# Editing an antibody Fv against a DUF1033 family protein

Our target was a DUF1033 family protein from Bacillaceae: MESNWKVVKTKSDAEPWWFFENWERDIVEEWTFDNDVEAIEKYKEQIHHHRSLYPNMKAKHIHSIAFWNPEEIEFCEACDDDLQLFIGLILFKDGKPAEHLPSNELTEDLRDYITNQ

Our starting Fv, numbered sequentially along each chain, was: VH: EVQLLESGGGLVQPGGSLRLSCAASGFTFDEYSMSWVRQAPGKGLEWVSSISGRATWIYYADSVKGRFTISRDNSKNTLYLQMNSLRAEDTAVYYCAREAESSPPKLFEESVWGQGTTVTVSS VL: QAVLTQPASLSASPGASASLTCTLRSGISVDDYVVYWYQQKPGSPPQYLLRYLSDSRKQQGSGVPSRFSGSKDASANAGILLISGLQSEDEADYYCMIIYYMDYVFGGGTKLTVL

Co-folded model of the target and the binder:
Amino acid sequence: MESNWKVVKTKSDAEPWWFFENWERDIVEEWTFDNDVEAIEKYKEQIHHHRSLYPNMKAKHIHSIAFWNPEEIEFCEACDDDLQLFIGLILFKDGKPAEHLPSNELTEDLRDYITNQ
Amino acid sequence: EVQLLESGGGLVQPGGSLRLSCAASGFTFDEYSMSWVRQAPGKGLEWVSSISGRATWIYYADSVKGRFTISRDNSKNTLYLQMNSLRAEDTAVYYCAREAESSPPKLFEESVWGQGTTVTVSS
Amino acid sequence: QAVLTQPASLSASPGASASLTCTLRSGISVDDYVVYWYQQKPGSPPQYLLRYLSDSRKQQGSGVPSRFSGSKDASANAGILLISGLQSEDEADYYCMIIYYMDYVFGGGTKLTVL
Repeated sequence: MESNWKVVKTKSDAEPWWFFENWERDIVEEWTFDNDVEAIEKYKEQIHHHRSLYPNMKAKHIHSIAFWNPEEIEFCEACDDDLQLFIGLILFKDGKPAEHLPSNELTEDLRDYITNQ
Repeated sequence: EVQLLESGGGLVQPGGSLRLSCAASGFTFDEYSMSWVRQAPGKGLEWVSSISGRATWIYYADSVKGRFTISRDNSKNTLYLQMNSLRAEDTAVYYCAREAESSPPKLFEESVWGQGTTVTVSS
Repeated sequence: QAVLTQPASLSASPGASASLTCTLRSGISVDDYVVYWYQQKPGSPPQYLLRYLSDSRKQQGSGVPSRFSGSKDASANAGILLISGLQSEDEADYYCMIIYYMDYVFGGGTKLTVL
């Protein structure tokens, strides 16, 4: 049975884990794999990359991470205020956030990295 | 003005097929996720399927997986639902819906629903 | 166990307030979800009312009177639709919805009667 894995990068004025209606409109890049190893490696690669670029990081579960620079804001005329911009990374399995990752060296290293932020 | 017009409903026997259409106007169709939601007579709302603007993200309710196929033709501003292997419990009014804006940074848009098209599955 | 539970019916007097609840099942926290609300009158399609994540992250549908408002009661694990200054035209079925792991999940609906 074939597995469909995706790593998704978003840019939005909200963290990636809320999944508002029409959230797919915020996707700026995505990568598709047929196995968990390549998907998790790409996800980890993207986390390390964005961690080097942004001073702030927060994760909700292992599958969703937000990065931001406090100075990267967007004026919202309707709000008459500035909105914080976020880069999001999401790990998907079969179209849904990857809730359960296998326990191995790669995934345990990832869990440890995310939980020790 | 956003408008959604469903069509293609009718009477069909169990095991039969129907294809529903939803003609969209008044917005940039390929920028929005679309949904089908149904309502059996005297019952509540039940989500059926959703499709992203570029048709690269597609979701189905468990009750219809393998029998229904959602699709869209962005050149015709039209959403479709191909319904196969129909069962009596598929009898419902089927609504086409455009999903709401994902985040509040700009002008807010609301979800918009069509008038519905009736599917009756009966011997 | 249903993901969302709504009372089947609720009655209130004109001019009063109605508080409609949408309770998430044990193990699913309302604080993690945007709660969407819809109104449906007999013979008509549902109409979007509003969505609520928090006081700073909410949106009211176009043309929806300000007497409709959303909130959450974390201790009851519920989304709340408050309708103040009830009018006879508010008599309708009301549905809540959340997006739960990409599935759109509706509550069973509450029939509001204005007596």

Every structure here was predicted, and every verdict on binding was computed from those structures rather than measured.

## Trial 1: heavy-chain W57V

We began with W57V in heavy-chain CDR-H2, where the tryptophan lay against target K6, V8, W23, E24, I27 and F92. When we introduced W57V, what we saw was far looser predicted binding, and the starting design remained the incumbent.

The variant could not be placed reliably on the target. Valine was probably too small to cover a patch that the broad indole ring had spanned.

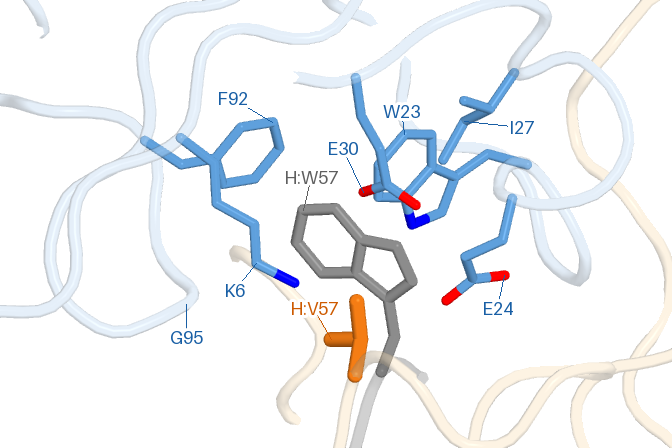
Heavy-chain W57V is overlaid on the earlier pose, with the old side chain gray, the new one orange, and target K6, W23, E24, I27 and F92 blue. The close-ups each come from a single predicted structure, whose polar contacts are dashed; the discussion ignores those that don't recur across predictions.

## Trial 2: heavy-chain S33Y

Next came S33Y in CDR-H1, at a serine that hydrogen-bonded to target N22 and E24. With S33Y, the modelled binder appeared to bind far less tightly, so we kept the incumbent.

No trustworthy binding arrangement emerged. A bulky ring presumably could not fit where a small hydroxyl had reached its polar partners.

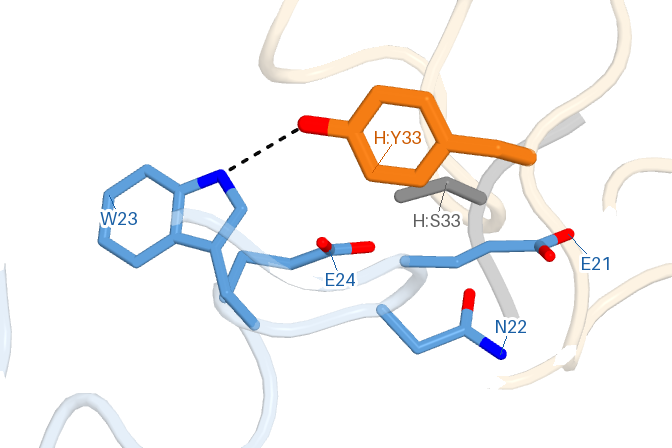
Heavy-chain S33Y is shown with target E21, N22, W23 and E24.

## Trial 3: heavy-chain E101G

In CDR-H3, E101G replaced a glutamate that formed a salt bridge with target R25. Once E101G was introduced, the Fv became a tighter binder in the prediction, and our new incumbent.

The glycine only grazed target E21, N22 and R25. Heavy-chain E109 took over the salt bridge, although heavy-chain K106 also brought a like charge near target R25. Perhaps the bridge was replaceable, and shedding a negative charge near target E21 helped.

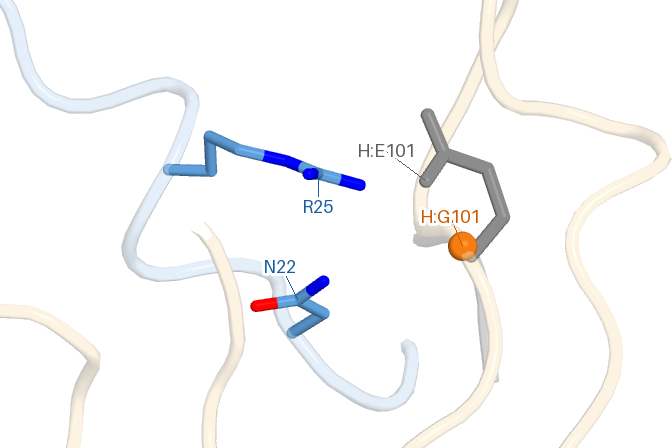
Heavy-chain E101G appears beside target N22 and R25.

## Trial 4: heavy-chain S33I/S52N

S33I/S52N changed two serines: the first hydrogen-bonded to target N22 and E24, and the second, in CDR-H2, rested against E24. The pair was likely a setback for predicted binding, and we left it behind.

Both new residues touched target E24, and the isoleucine kept the backbone hydrogen bond to target N22. But the hydroxyl's bonds were gone, as was the bond from heavy-chain E99 to target N22. A thinner polar network may explain the result, though we could not separate the two edits.

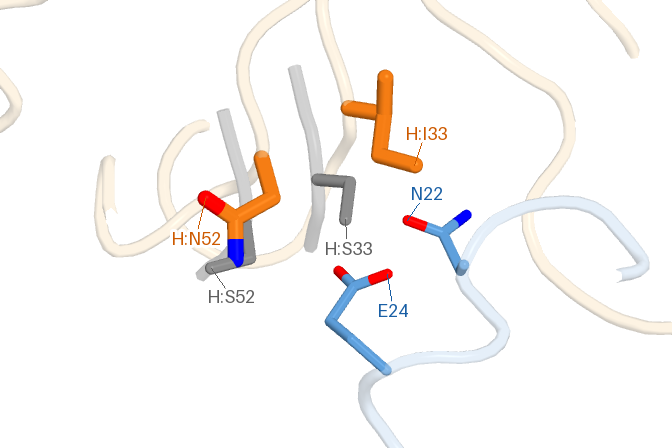
Heavy-chain S33I/S52N is drawn with target N22 and E24.

## Trial 5: heavy-chain Y59D/light-chain D32L

Here Y59D replaced a CDR-H2 tyrosine hydrogen-bonded to the backbone of target G95, and D32L replaced a CDR-L1 aspartate paired with target K60. In the Y59D/D32L variant, predicted recognition of the target was far poorer, and the incumbent stood.

The complex was too uncertain to read contacts from. Leucine could not form the salt bridge, and the new aspartate may have been repelled by target E24; either or both could have mattered.

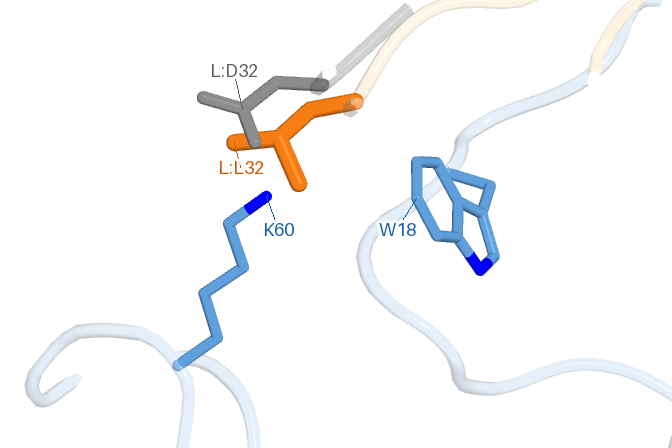
Light-chain D32L is overlaid on the earlier pose, near target W18 and K60.

## Trial 6: heavy-chain Y32S

Back in CDR-H1, Y32S shortened a side chain that leaned on target R25. When we introduced Y32S, what we saw was looser computed binding, so the edit was dropped.

The serine hardly reached target N22 or R25. Heavy-chain S33 and E99 each lost a contact with target N22, while heavy-chain K106 gained contacts with target D13 and L83. The loosening around N22 may have outweighed those gains.

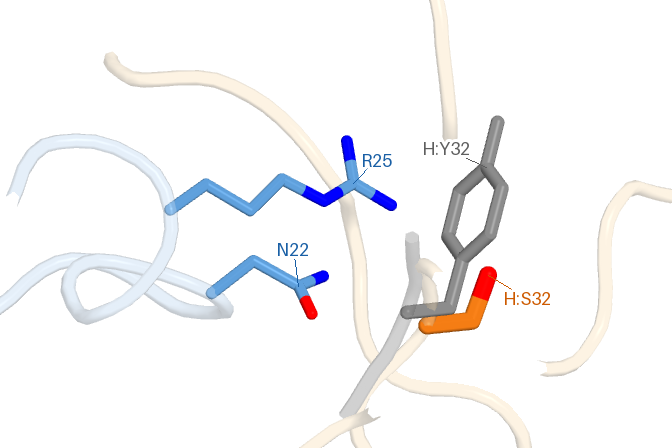
Heavy-chain Y32S is shown near target N22 and R25.

## Trial 7: light-chain D103G

In CDR-L3, D103G replaced an aspartate that formed a salt bridge with target K96. With D103G, the binder appeared to bind less tightly in the model, and the incumbent stayed.

Glycine made no consistent contact, and light-chain Y101 lost its hydrogen bond to target E99. New heavy-chain hydrogen bonds apparently did not compensate, suggesting that the charge pair helped anchor this loop.

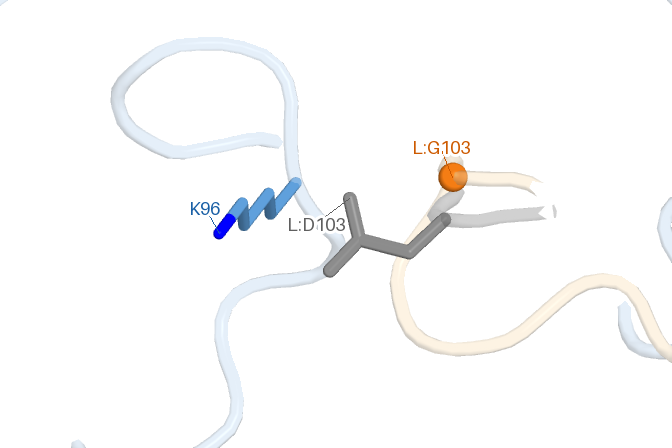
Light-chain D103G appears with target K96.

## Trial 8: heavy-chain Y32F/P105S

Y32F/P105S took the hydroxyl off the tyrosine lying against target R25 and replaced a CDR-H3 proline that had no lasting target contact. Once both were introduced, the Fv became a tighter predicted binder, and we carried both forward.

The serine hydrogen-bonded to target D13 through both backbone and side chain, while the phenylalanine only brushed target N22 and R25. Light-chain R57 also gained a salt bridge with target E15. Proline lacks a backbone NH to donate, so P105S offered a plausible explanation, but neither edit was tested alone.

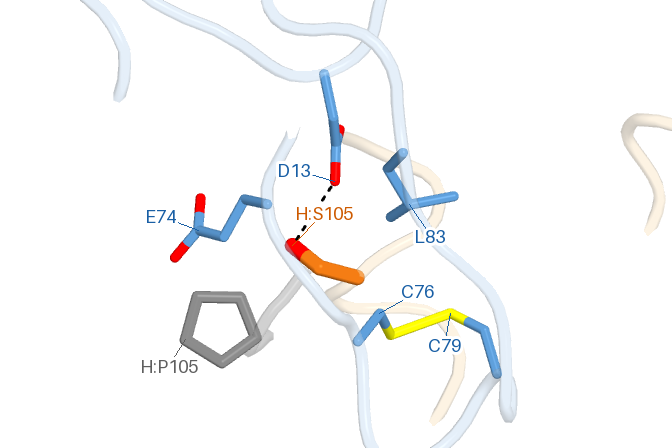
Heavy-chain P105S is drawn with target D13, E74, C76, C79 and L83.

## Trial 9: heavy-chain S103Y

In the same loop, S103Y replaced another serine hydrogen-bonded to target D13. By the prediction, S103Y was likely a setback, and we kept the serine.

The tyrosine settled against target F20 but made no bond to D13, and heavy-chain S102 lost its contact with target N22. The hydrogen bond seemed to be worth more here than aromatic packing.

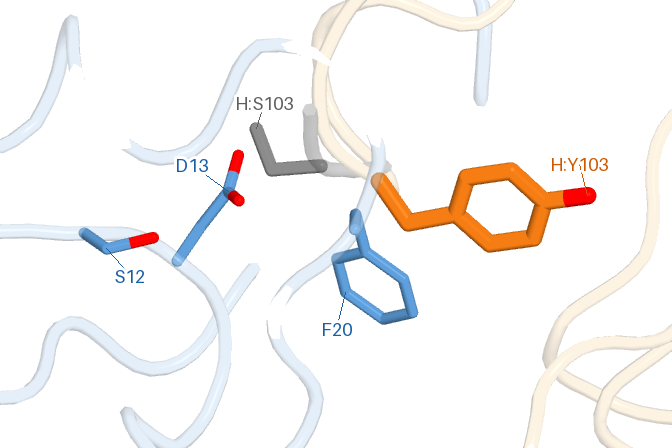
Heavy-chain S103Y is shown with target S12, D13 and F20.

## Trial 10: heavy-chain P104H/light-chain M102I

P104H changed a CDR-H3 proline resting on target D13 and L83, and M102I changed a CDR-L3 methionine nestled against target F19, W23 and P97. In the P104H/M102I variant, modelled recognition was poorer, and the incumbent held.

The histidine still touched target L83 and made a backbone hydrogen bond to D13. The isoleucine touched target K96 instead of the hydrophobic cluster. Its shorter, branched side chain may have lacked methionine's reach, although the histidine could also have contributed.

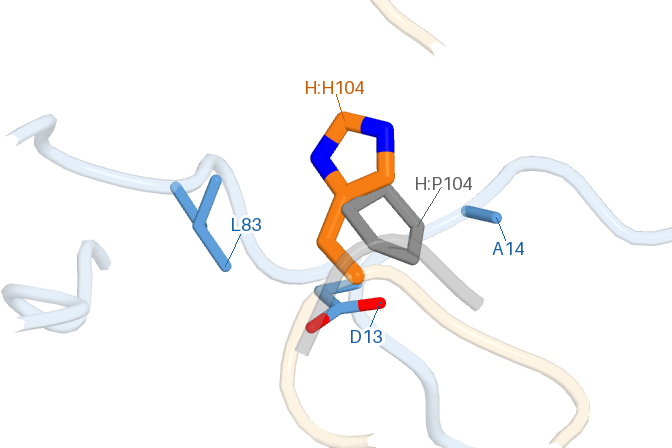
Heavy-chain P104H appears beside target D13, A14 and L83.

## Trial 11: heavy-chain G101K

G101K revisited the CDR-H3 glycine, which skimmed target F20, E21, N22 and R25. When we introduced G101K, what we saw was roughly steady predicted binding, so the glycine stayed.

The lysine lay against target N22, while nearby contacts came and went. Since a long side chain was tolerated, the earlier gain here probably reflected removing the acid more than making room.

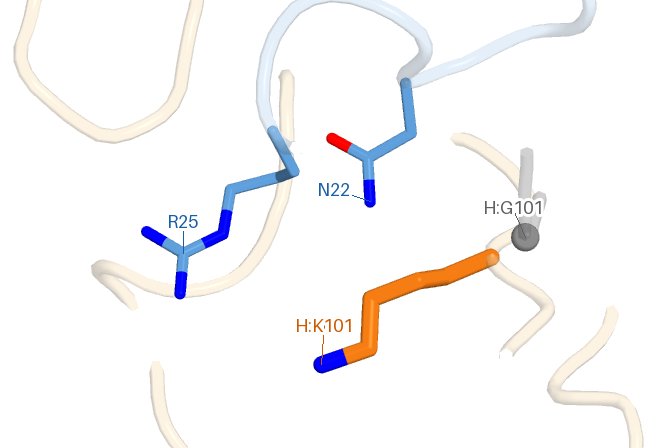
Heavy-chain G101K is drawn with target N22 and R25.

## Trial 12: heavy-chain F32E

In CDR-H1, F32E replaced the phenylalanine that had only slight contact with target N22 and R25. With F32E, the modelled binder appeared to bind more tightly, and it became the incumbent.

The glutamate hydrogen-bonded to target N22. Its neighbor, heavy-chain E31, gained a backbone bond to N22 and a salt bridge with target R25, though heavy-chain S33 lost its bond to target E24. Glutamate may have combined the polarity phenylalanine lacked with the reach serine lacked.

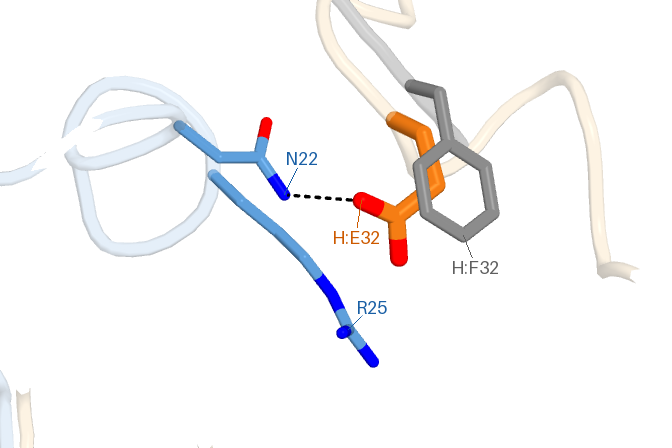
Heavy-chain F32E is shown beside target N22 and R25.

## Trial 13: heavy-chain E31D

Next door, E31D shortened the acid that engaged target N22 and R25. Once E31D was introduced, the Fv became neither a tighter nor a weaker binder in the prediction, and the incumbent remained.

Aspartate kept the backbone bond, the packing and the salt bridge, suggesting that either length of acid could serve.

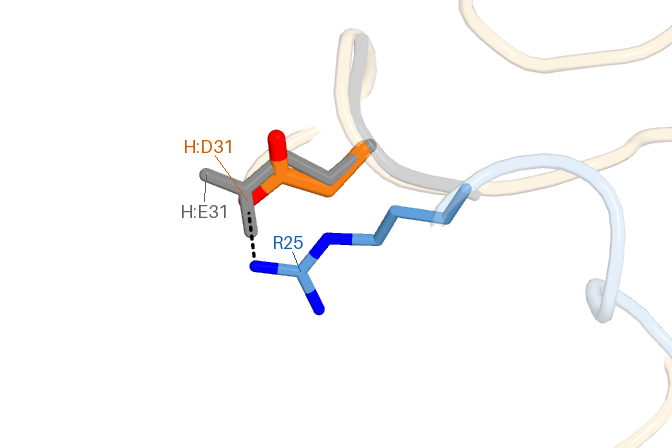
Heavy-chain E31D appears with target R25.

## Trial 14: light-chain L53I/Y101W

L53I changed a CDR-L2 leucine lying on target W18 and F20. Y101W changed a CDR-L3 tyrosine that touched target F19, P97 and E99 and hydrogen-bonded to K96 and E99. L53I/Y101W was likely a setback for computed binding, and neither edit was kept.

Isoleucine retained both aromatic partners. Tryptophan kept the backbone bond to target K96 but lost the F19 contact and the E99 hydrogen bond. Those losses pointed toward Y101W without isolating it.

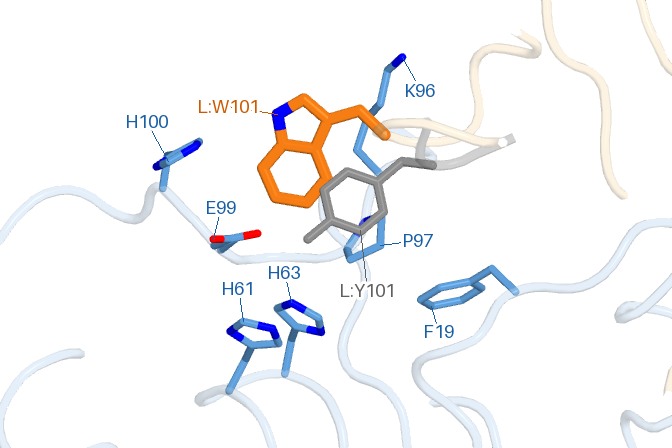
Light-chain Y101W is drawn with target F19, H61, H63, K96, P97 and E99.

## The design with heavy-chain Y32E/E101G/P105S

The best design came from trial 12 and was predicted to bind far better than the start, with a confidently modelled interface: VH: EVQLLESGGGLVQPGGSLRLSCAASGFTFDEESMSWVRQAPGKGLEWVSSISGRATWIYYADSVKGRFTISRDNSKNTLYLQMNSLRAEDTAVYYCAREAGSSPSKLFEESVWGQGTTVTVSS VL: QAVLTQPASLSASPGASASLTCTLRSGISVDDYVVYWYQQKPGSPPQYLLRYLSDSRKQQGSGVPSRFSGSKDASANAGILLISGLQSEDEADYYCMIIYYMDYVFGGGTKLTVL

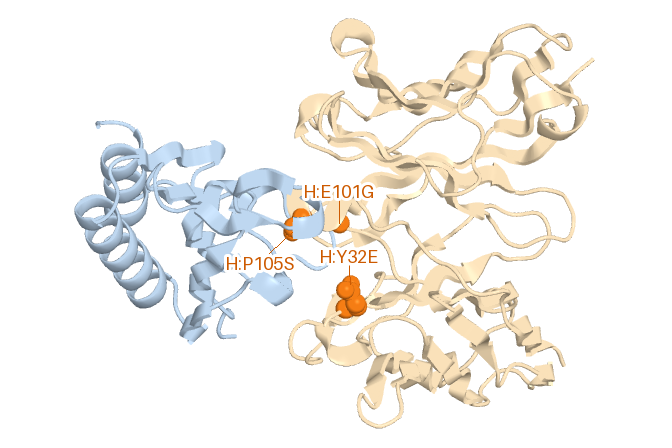
The whole complex shows the target in pale blue, the binder in pale orange, and the side chains that differ from the start as orange spheres.

So what did this target want? For its hydrophobic patches, the predictions favored a broad aromatic at heavy-chain 57, against target V8, W23, I27 and F92. The preferred design also kept light-chain V34 and L53 on target F20, and light-chain Y101 and M102 around target F19, though none was tested alone.

Around target N22 and R25, the predictions favored a small serine at heavy-chain 33, glutamate at 32, either acid at 31, and glycine or lysine over glutamate at 101. At target D13, they favored hydrogen-bond donors: heavy-chain S103 and, less certainly, S105. Target K96 and K60 were met by acids, light-chain D103 and D32, with clearer evidence for D103.

The predictions argued against shrinking the tryptophan, putting bulk in place of hydrogen-bonding serines, and stripping away the acids that faced the target's lysines.